Scientist: The target is a thioredoxin from an unclassified Bacteriovorax, and the binder is a 63-residue minibinder.

Target sequence: MKKILGSCPSCHALNKIEASDVKKQPICGKCKTPLAFHDLVQDVTTEEFDKIVRNSSIPIIVDFWASWCGPCQQYGPTFQMVSNEYGGHVQFLKVNTEKNQDLAARLGVRGIPATMMIKDGKITGNIAGAMNYDQLRSWVEQNK

Starting design: SLRRLLRRLERPGISEEELDAVLEEFVRIRQLSPRARRYGRRKGPEFAADFIRNEIAFEEARQ

The two are predicted to dock like this:
């Protein structure tokens, strides 16, 4: 059973959590703040993203979105639904590009929604535009 | 059709029973797992509607 990484919203400590325990609202081991997972998907800042990427032993998939982006809003539920099929074997992150422009620029995000796969700190998959459920599931299988 | 299902979800005050009925038909049409139905029930009609809108966009693009 692989663990996923959660960054504490209060003290920013990384916590390793069994994927099966995410529904129990795990707490930060350092400062005891509840870790606010939305199922297996985490919204992350640039700093949290970098910490998770640096420390992850499993593939990471990232949805780059913004609140003004209608297709992003419609794609988000698909991203979240697919995350439940992987049970912590792939870590699903979301990055708000309005609030994390430095990260979006650094990773070369051109249009949104955009989906990236990151393995061992390197971008190993990158696709622009929304995907439907079957497309995203197939893409994850191809790139994990 | 997925648009018919979407119209049902968009009705004001949709009951949990009607949400579940829409999800059951949607899961059957897309051959999704029973887990997807339970997940959609937990997340609610707005989540389900956005999911279905995304699916419709791809269905119509193939026309």
């Amino acid at each position: 059973m692989k663990k996923i990484l959660g960054s504490c919203p209060s003290c920013h400590a990384l916590n390793k959590i069994e994927a099966s325990d995410v529904k129990k609202q795990p707490i930060c081991g350092k400062c005891k703040t509840p870790l606010a997972f939305h199922d297996l998907v985490q919204d992350v800042t640039t700093e949290e993203f970098d910490k998770i990427v640096r420390n992850s032993s499993i593939p990471i998939i990232v949805d780059f979105w913004a609140s003004w982006c209608g297709p992003c809003q419609q794609y988000g539920p698909t991203f979240q639904m697919v995350s439940n099929e992987y049970g912590g074997h792939v870590q699903f992150l979301k990055v708000n590009t309005e609030k994390n422009q430095d990260l979006a620029a650094r990773l070369g995000v051109r249009g949104i929604p955009a989906t990236m796969m990151i393995k061992d700190g390197k971008i190993t998959g990158n696709i622009a535009g929304a995907m439907n459920y079957d497309q995203l599931r197939s893409w994850v299988e191809q790139n994990k | 059709s997925l648009r018919r299902l979407l119209r049902r979800l968009e009705r004001p005050g949709i009951s949990e029973e009607e949400l579940d009925a829409v999800l059951e038909e949607f899961v059957r049409i897309r051959q999704l797992s029973p887990r997807a139905r339970r997940y959609g029930r937990r997340k609610g009609p707005e989540f389900a509607a956005d999911f279905i809108r995304n699916e419709i966009a791809f269905e119509e693009a193939r026309q």

How does it sit?

Colleague: Every structure and binding effect here is computed, not measured. The binder's fourth helix lays Phe47 and Phe51 against target Pro77 and Met81, while its Asn54 and Glu55 hydrogen-bond to the target backbone. Binder Tyr39 and Arg42, on the third helix, meet target Asp39, and the binder's loop residue Leu32 rests on target Tyr133.

Scientist: Call the best design so far the parent. Is the binder with p.Leu32Glu and p.Phe58Leu predicted to bind less well than its parent?

Colleague: Yes, far less well, and no reliable pose emerges. Binder Leu32 covers target Tyr133, and binder Phe58 lies along target Ala130, Met131, Asn132 and Gln135. A charge beside an aromatic ring and a smaller side chain on the target loop could both hurt.

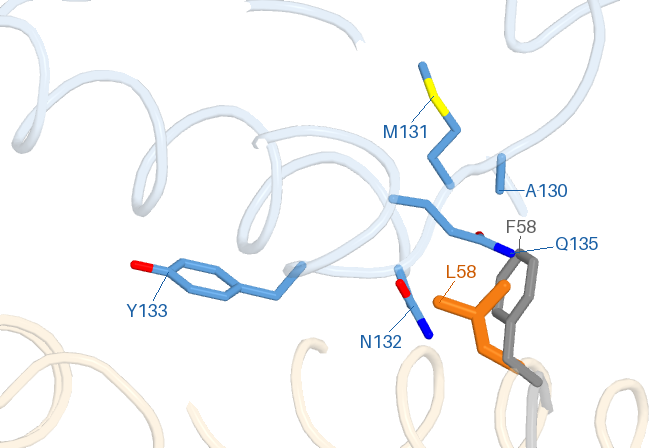
The p.Phe58Leu swap, overlaid on the parent's pose near target Ala130, Met131 and Asn132, with the old side chain gray, the new orange and target residues blue. The close-ups each come from a single predicted structure, whose polar contacts are dashed; the description keeps to bonds found in a majority of the models.

Scientist: Would p.Arg35Lys with p.Glu55Asp be a step backward?

Colleague: Yes, predicted binding worsens. Binder Glu55 hydrogen-bonds to the backbone of target Tyr133, whereas aspartate, probably too short, only grazes target Asn132. Binder position 35 trades a faint touch on target Asn84 for one on Glu85, and binder Phe58 leaves target Ala130 and Met131.

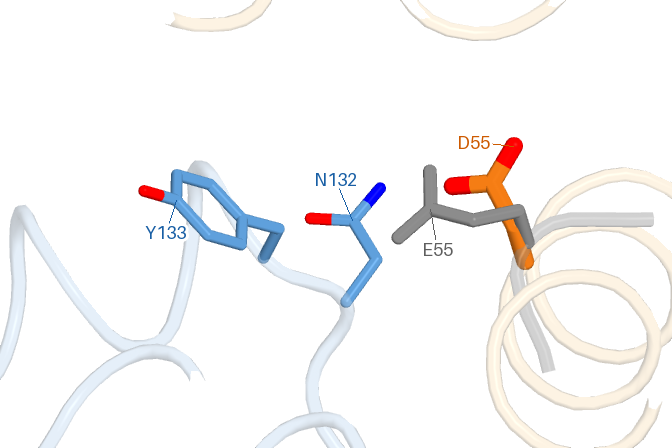
The p.Glu55Asp swap beside target Asn132 and Tyr133.

Scientist: Do p.Tyr39Trp and p.Glu55Thr bring about stronger predicted binding?

Colleague: No, it weakens greatly, and the binder's placement becomes uncertain. Tryptophan may be too bulky where tyrosine fits against target Asp39, Gln80, Met81 and Asn84, and threonine may fall short of the backbone of target Tyr133.

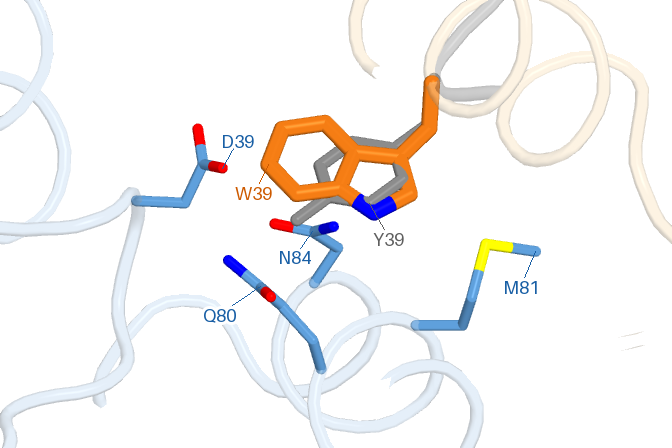
The p.Tyr39Trp swap, overlaid on the parent's pose near target Asp39, Gln80, Met81 and Asn84.

Scientist: Does the design with p.Phe51Val and p.Arg53Phe bind less well in the predictions?

Colleague: Yes, much less well, with no dependable pose. Binder Phe51 spans target Pro77, Thr78, Met81 and Tyr133, a largely nonpolar patch that valine probably cannot cover. Replacing binder Arg53, which leans on target Gln74, may contribute.

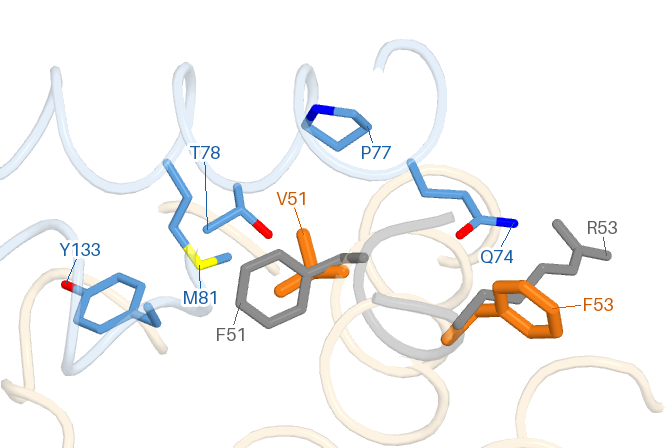
The p.Phe51Val and p.Arg53Phe swaps near target Gln74, Pro77, Met81 and Tyr133.

Scientist: Would p.Asp50Thr with p.Phe58Leu set the binder back?

Colleague: Yes, modelled binding falls sharply, and no convincing complex forms. Binder Asp50 lies against target Gln74 and Pro77, and a branched threonine may suit its helix poorly. Leucine at binder position 58 again offers the target loop less surface, but neither swap is isolated.

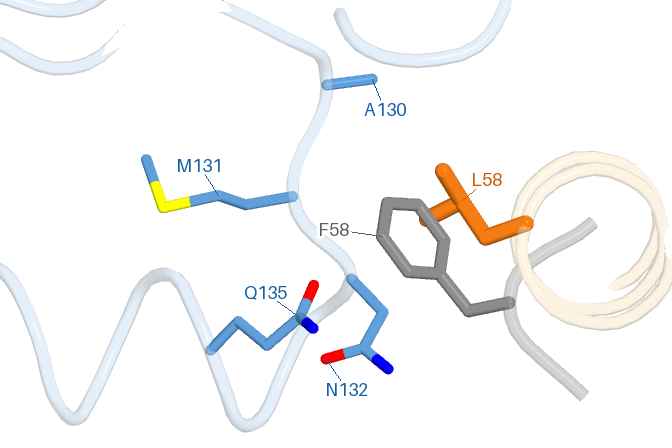
The p.Phe58Leu swap beside target Ala130, Met131, Asn132 and Gln135.

Scientist: Do p.Tyr39Phe and p.Phe58Met strengthen predicted binding?

Colleague: Yes, and this design becomes the parent. Binder Phe39 gives up the hydrogen bonds to target Asp39 and Gln80 but keeps the ring's packing, suggesting the hydroxyl is dispensable. The binder's flexible Met58 still follows target Ala130, Met131 and Asn132, though not Gln135. These contacts don't explain the gain.

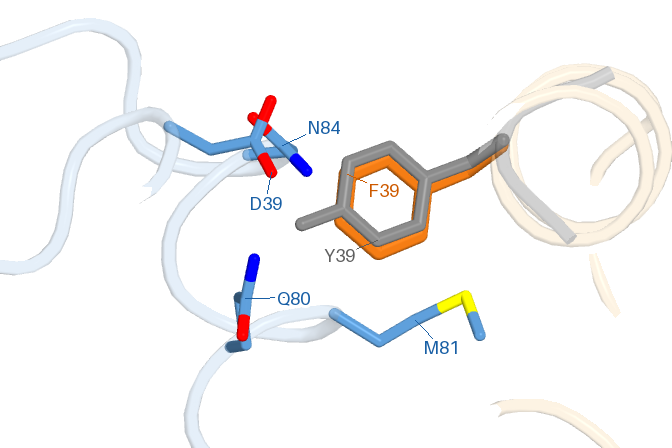
The p.Tyr39Phe swap beside target Asp39, Gln80, Met81 and Asn84.

Scientist: Is the design with p.Gly40Ala and p.Arg42Asn expected to bind less well?

Colleague: No, far better, and both swaps carry forward. Unlike glycine, binder Ala40 reaches target Met81, and it may steady the third helix. Binder Asn42 makes no lasting contact, shedding arginine's salt bridge to target Asp39 but also its likely repulsion from target Lys23. Binder Leu32 gains target Met81, while binder Ser33 and Arg35 hydrogen-bond to target Glu85 and the Asn84 backbone, respectively.

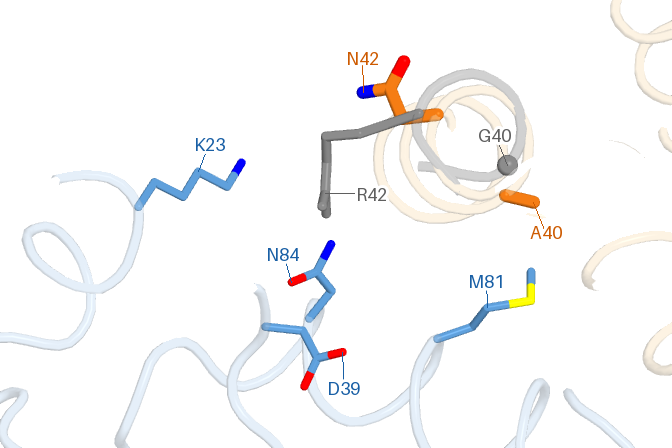
The p.Arg42Asn and p.Gly40Ala swaps near target Lys23, Asp39 and Met81.

Scientist: Would p.Phe39Leu with p.Phe47Gly be a step backward?

Colleague: Yes, a large predicted one, leaving no trustworthy pose. Both binder rings cover target Gln80 and Met81, with Phe47 also reaching target Pro77. Removing them probably strips away packing, and glycine may loosen the fourth helix.

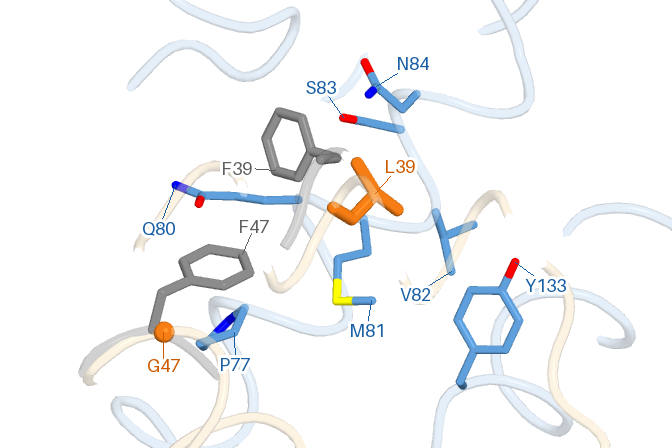
The p.Phe39Leu and p.Phe47Gly swaps, overlaid on the parent's pose near target Pro77, Gln80, Met81 and Asn84.

Scientist: Do p.Arg30Ile and p.Asn42Arg give stronger computed binding?

Colleague: No, it weakens. Neither residue at binder position 30 holds a contact here. Binder Arg42 regains its salt bridge to target Asp39 but sits near the positive target Lys23 again, and binder Arg35 loses its bond to the backbone of target Asn84. The salt bridge may not repay those costs.

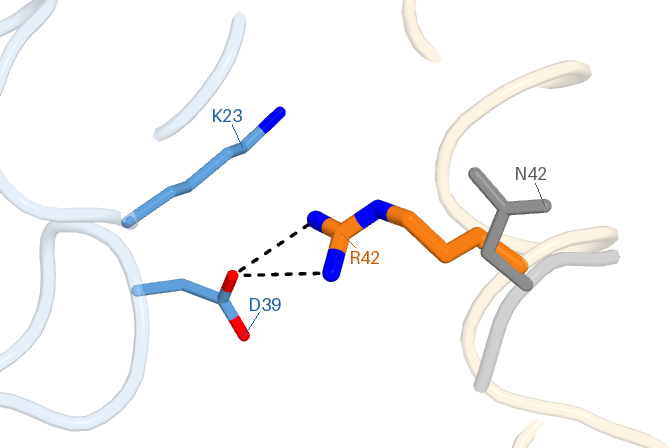
The p.Asn42Arg swap beside target Lys23 and Asp39.

Scientist: Is p.Arg30Ile with p.Gln31Arg predicted to bind less well than the parent?

Colleague: Yes, less well. Binder Ile30 only brushes target Asp134. In the binder's loop, Gln31 lightly touches target Tyr133, Asp134 and Arg137, and its replacement loses even that, perhaps repelled by target Arg137.

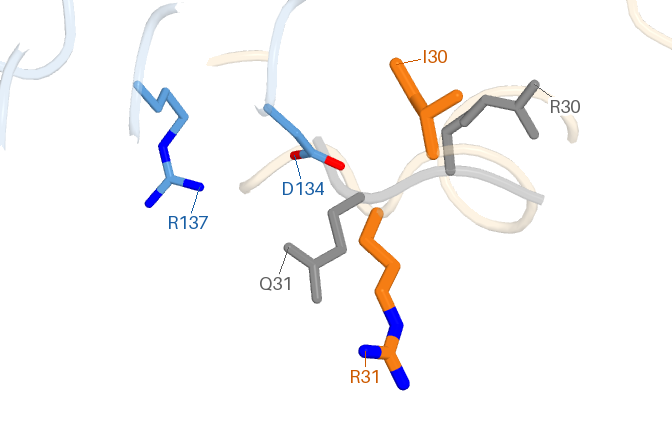
The p.Gln31Arg and p.Arg30Ile swaps near target Asp134 and Arg137.

Scientist: Would p.Gln31Arg with p.Leu32Phe lose ground?

Colleague: Yes, predicted binding worsens. Binder Phe32 covers target Met81 and Tyr133 as leucine does, but binder Arg31 again finds no partner, and binder Ser33 loses its hydrogen bond to target Glu85. Suspicion falls on the arginine, shared with the previous design.

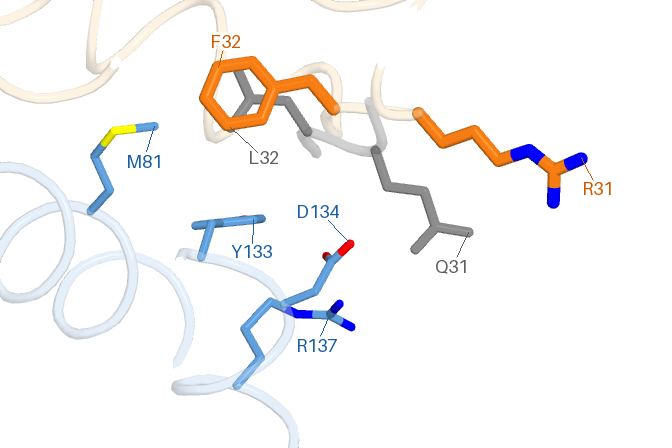
The p.Leu32Phe and p.Gln31Arg swaps near target Met81, Tyr133 and Arg137.

Scientist: Do p.Phe51Val and p.Asn54Arg bring stronger modelled binding?

Colleague: No, it drops steeply, and the pose is unresolved. Binder Asn54 hydrogen-bonds to target Thr78 and the Met131 backbone, a close fit that a long arginine is unlikely to reproduce. Valine also removes the ring lying against target Met81 and Tyr133.

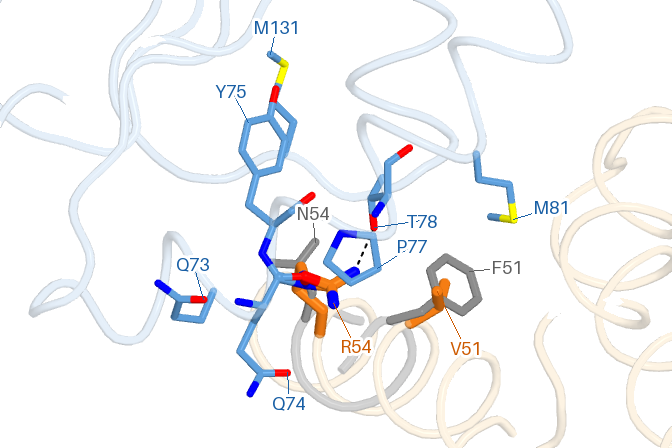
The p.Asn54Arg and p.Phe51Val swaps near target Gln74, Thr78, Met81 and Met131.

Scientist: Is the design with p.Ala40Ser and p.Phe51Lys expected to bind less well?

Colleague: Yes, far less well, without a credible pose. Binder Ala40 and Phe51 both touch target Met81. A hydroxyl and a charged amine are probably costly to bury against that greasy side chain.

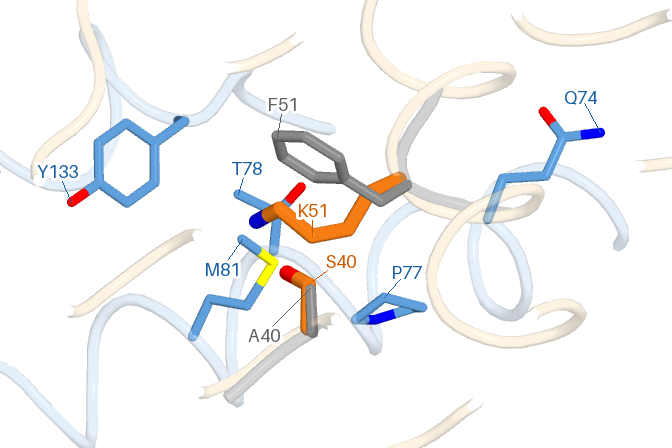
The p.Phe51Lys and p.Ala40Ser swaps, overlaid on the parent's pose near target Thr78, Met81 and Tyr133.

Scientist: Would p.Gln31Glu with p.Phe51Ala be a step backward?

Colleague: Yes, computed binding worsens. Binder Glu31, like glutamine, makes only glancing contact. Binder Ala51 merely skims target Thr78 and Met81 and misses Tyr133, while binder Leu32 and Ala40 lose target Met81 too. The ring at binder position 51 may therefore help seat its neighbours.

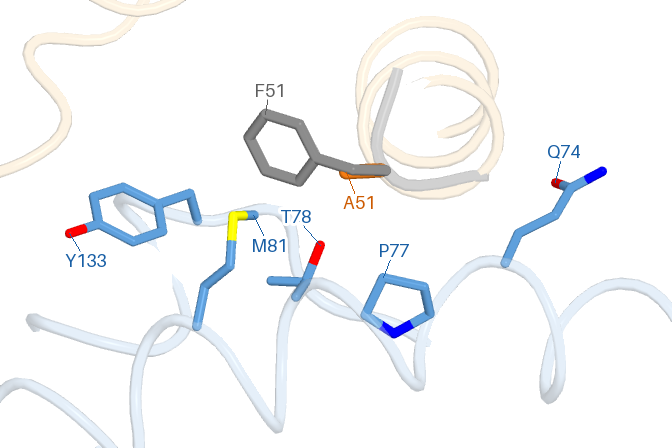
The p.Phe51Ala swap beside target Pro77, Thr78, Met81 and Tyr133.

Scientist: Do p.Arg30Ile and p.Leu32Phe bring about stronger predicted binding?

Colleague: Yes, and this becomes the parent. Binder Ile30, on the second helix, now rests on target Tyr133, while binder Phe32 covers target Met81 and Tyr133. The backbone of binder Ser33 gains a hydrogen bond to target Glu85. Both swaps fare worse in their earlier pairings, so they may cooperate around the tyrosine, or those partners may mask a benefit.

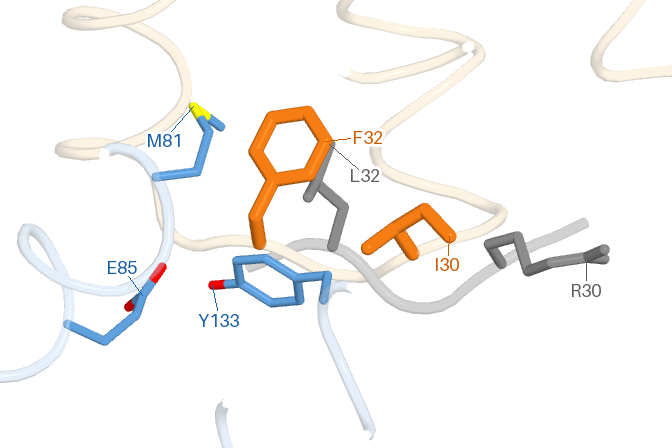
The p.Leu32Phe and p.Arg30Ile swaps near target Met81, Glu85 and Tyr133.

Scientist: Is p.Arg35Met with p.Phe39Tyr predicted to bind less well?

Colleague: Yes, much less well. In this parent, binder Arg35 forms a salt bridge with target Asp39 and a hydrogen bond with target Asn84, whereas methionine only grazes target Asn84 and Glu85. Binder Tyr39 regains hydrogen bonds to target Asp39 and Gln80, apparently without compensating.

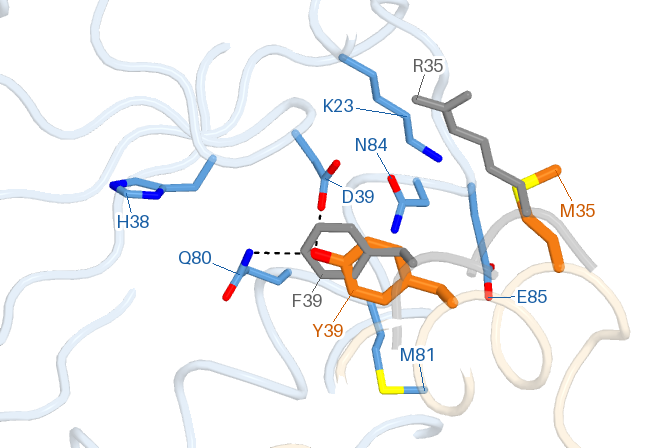
The p.Phe39Tyr and p.Arg35Met swaps near target Asp39, Gln80 and Asn84.

Scientist: Would p.Phe32Glu with p.Arg37Lys set the binder back?

Colleague: Yes, predicted binding is far worse, with no settled placement. Binder Arg37 hardly reaches target Met81, and lysine keeps its charge. The likelier cause is the glutamate, which puts a charge where binder Phe32 covers target Met81 and Tyr133.

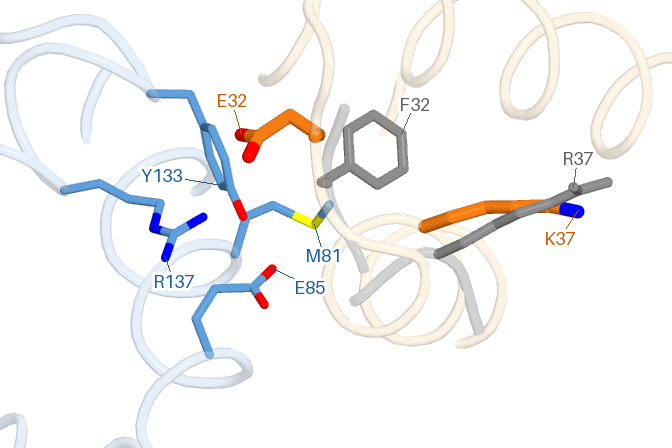
The p.Phe32Glu and p.Arg37Lys swaps, overlaid on the parent's pose near target Met81, Glu85 and Tyr133.

Scientist: Do p.Phe51Met and p.Glu55Ala strengthen modelled binding?

Colleague: No, it weakens greatly, and the pose is unreliable. Methionine is nonpolar but lacks the flat ring that meets target Thr78, Met81 and Tyr133. Alanine cannot make glutamate's hydrogen bond to the backbone of target Tyr133. Either loss could matter.

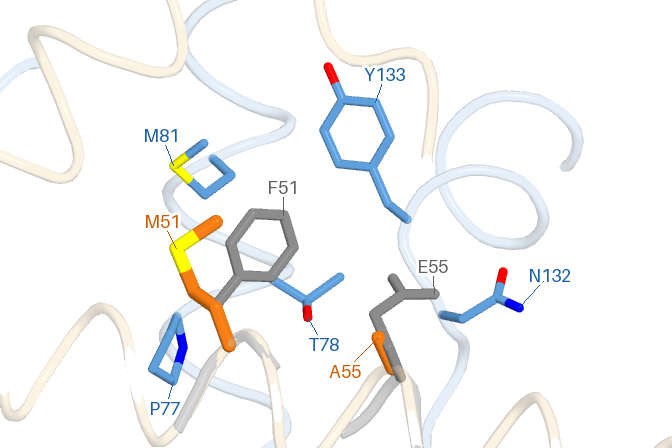
The p.Phe51Met and p.Glu55Ala swaps, overlaid on the parent's pose near target Met81, Asn132 and Tyr133.

Scientist: Is the design with p.Ala36Met and p.Phe39Tyr expected to bind less well?

Colleague: Yes, far less well. Binder Met36 keeps alanine's contact with target Met81 but extends to Glu85, possibly crowding the binder's loop: binder Ser33 loses its bonds to target Glu85, and binder Ile30 leaves target Tyr133. Binder Tyr39 hydrogen-bonds to target Asp39 and Asn84, yet may share the blame.

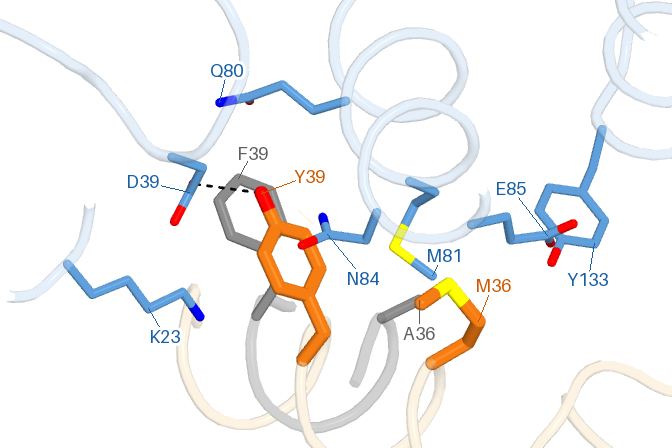
The p.Phe39Tyr and p.Ala36Met swaps near target Asp39, Met81, Asn84 and Glu85.

Scientist: Which design is best overall?

Colleague: The one carrying p.Arg30Ile, p.Leu32Phe, p.Tyr39Phe, p.Gly40Ala, p.Arg42Asn and p.Phe58Met. It is predicted to bind far better than the start, with a confidently modelled interface.

Final design: SLRRLLRRLERPGISEEELDAVLEEFVRIIQFSPRARRFARNKGPEFAADFIRNEIAMEEARQ

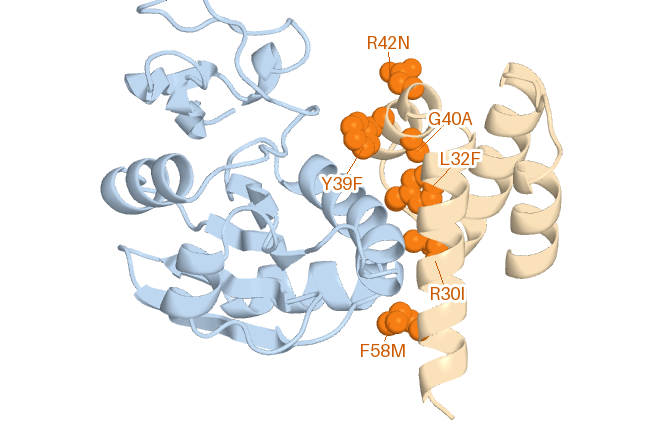
The whole final complex, with the target pale blue, the binder pale orange and side chains that differ from the start as orange spheres.

Scientist: So what does this target want from a binder?

Colleague: The swaps come in pairs, so individual preferences are inferences. The predictions favor nonpolar cover over the target surface around Pro77, Met81 and Tyr133: phenylalanines at binder positions 32, 39, 47 and 51, isoleucine at 30 and small alanines at 36 and 40, with methionine at 58 along the target loop.

Around that core, they favor polar groups with the reach to meet their partners: binder Ser33 to target Glu85, binder Arg35 to target Asp39 and Asn84, binder Asn54 to target Thr78 and the Met131 backbone, and binder Glu55 to the backbone of target Tyr133.

On the binder, they disfavor charge at 32 or 51, smaller replacements for the core rings, shorter side chains at 55, bulk at 36 and arginine at 31 or 42. An added hydrogen bond or salt bridge, as with binder Tyr39 or Arg42, is no guarantee of better predicted binding.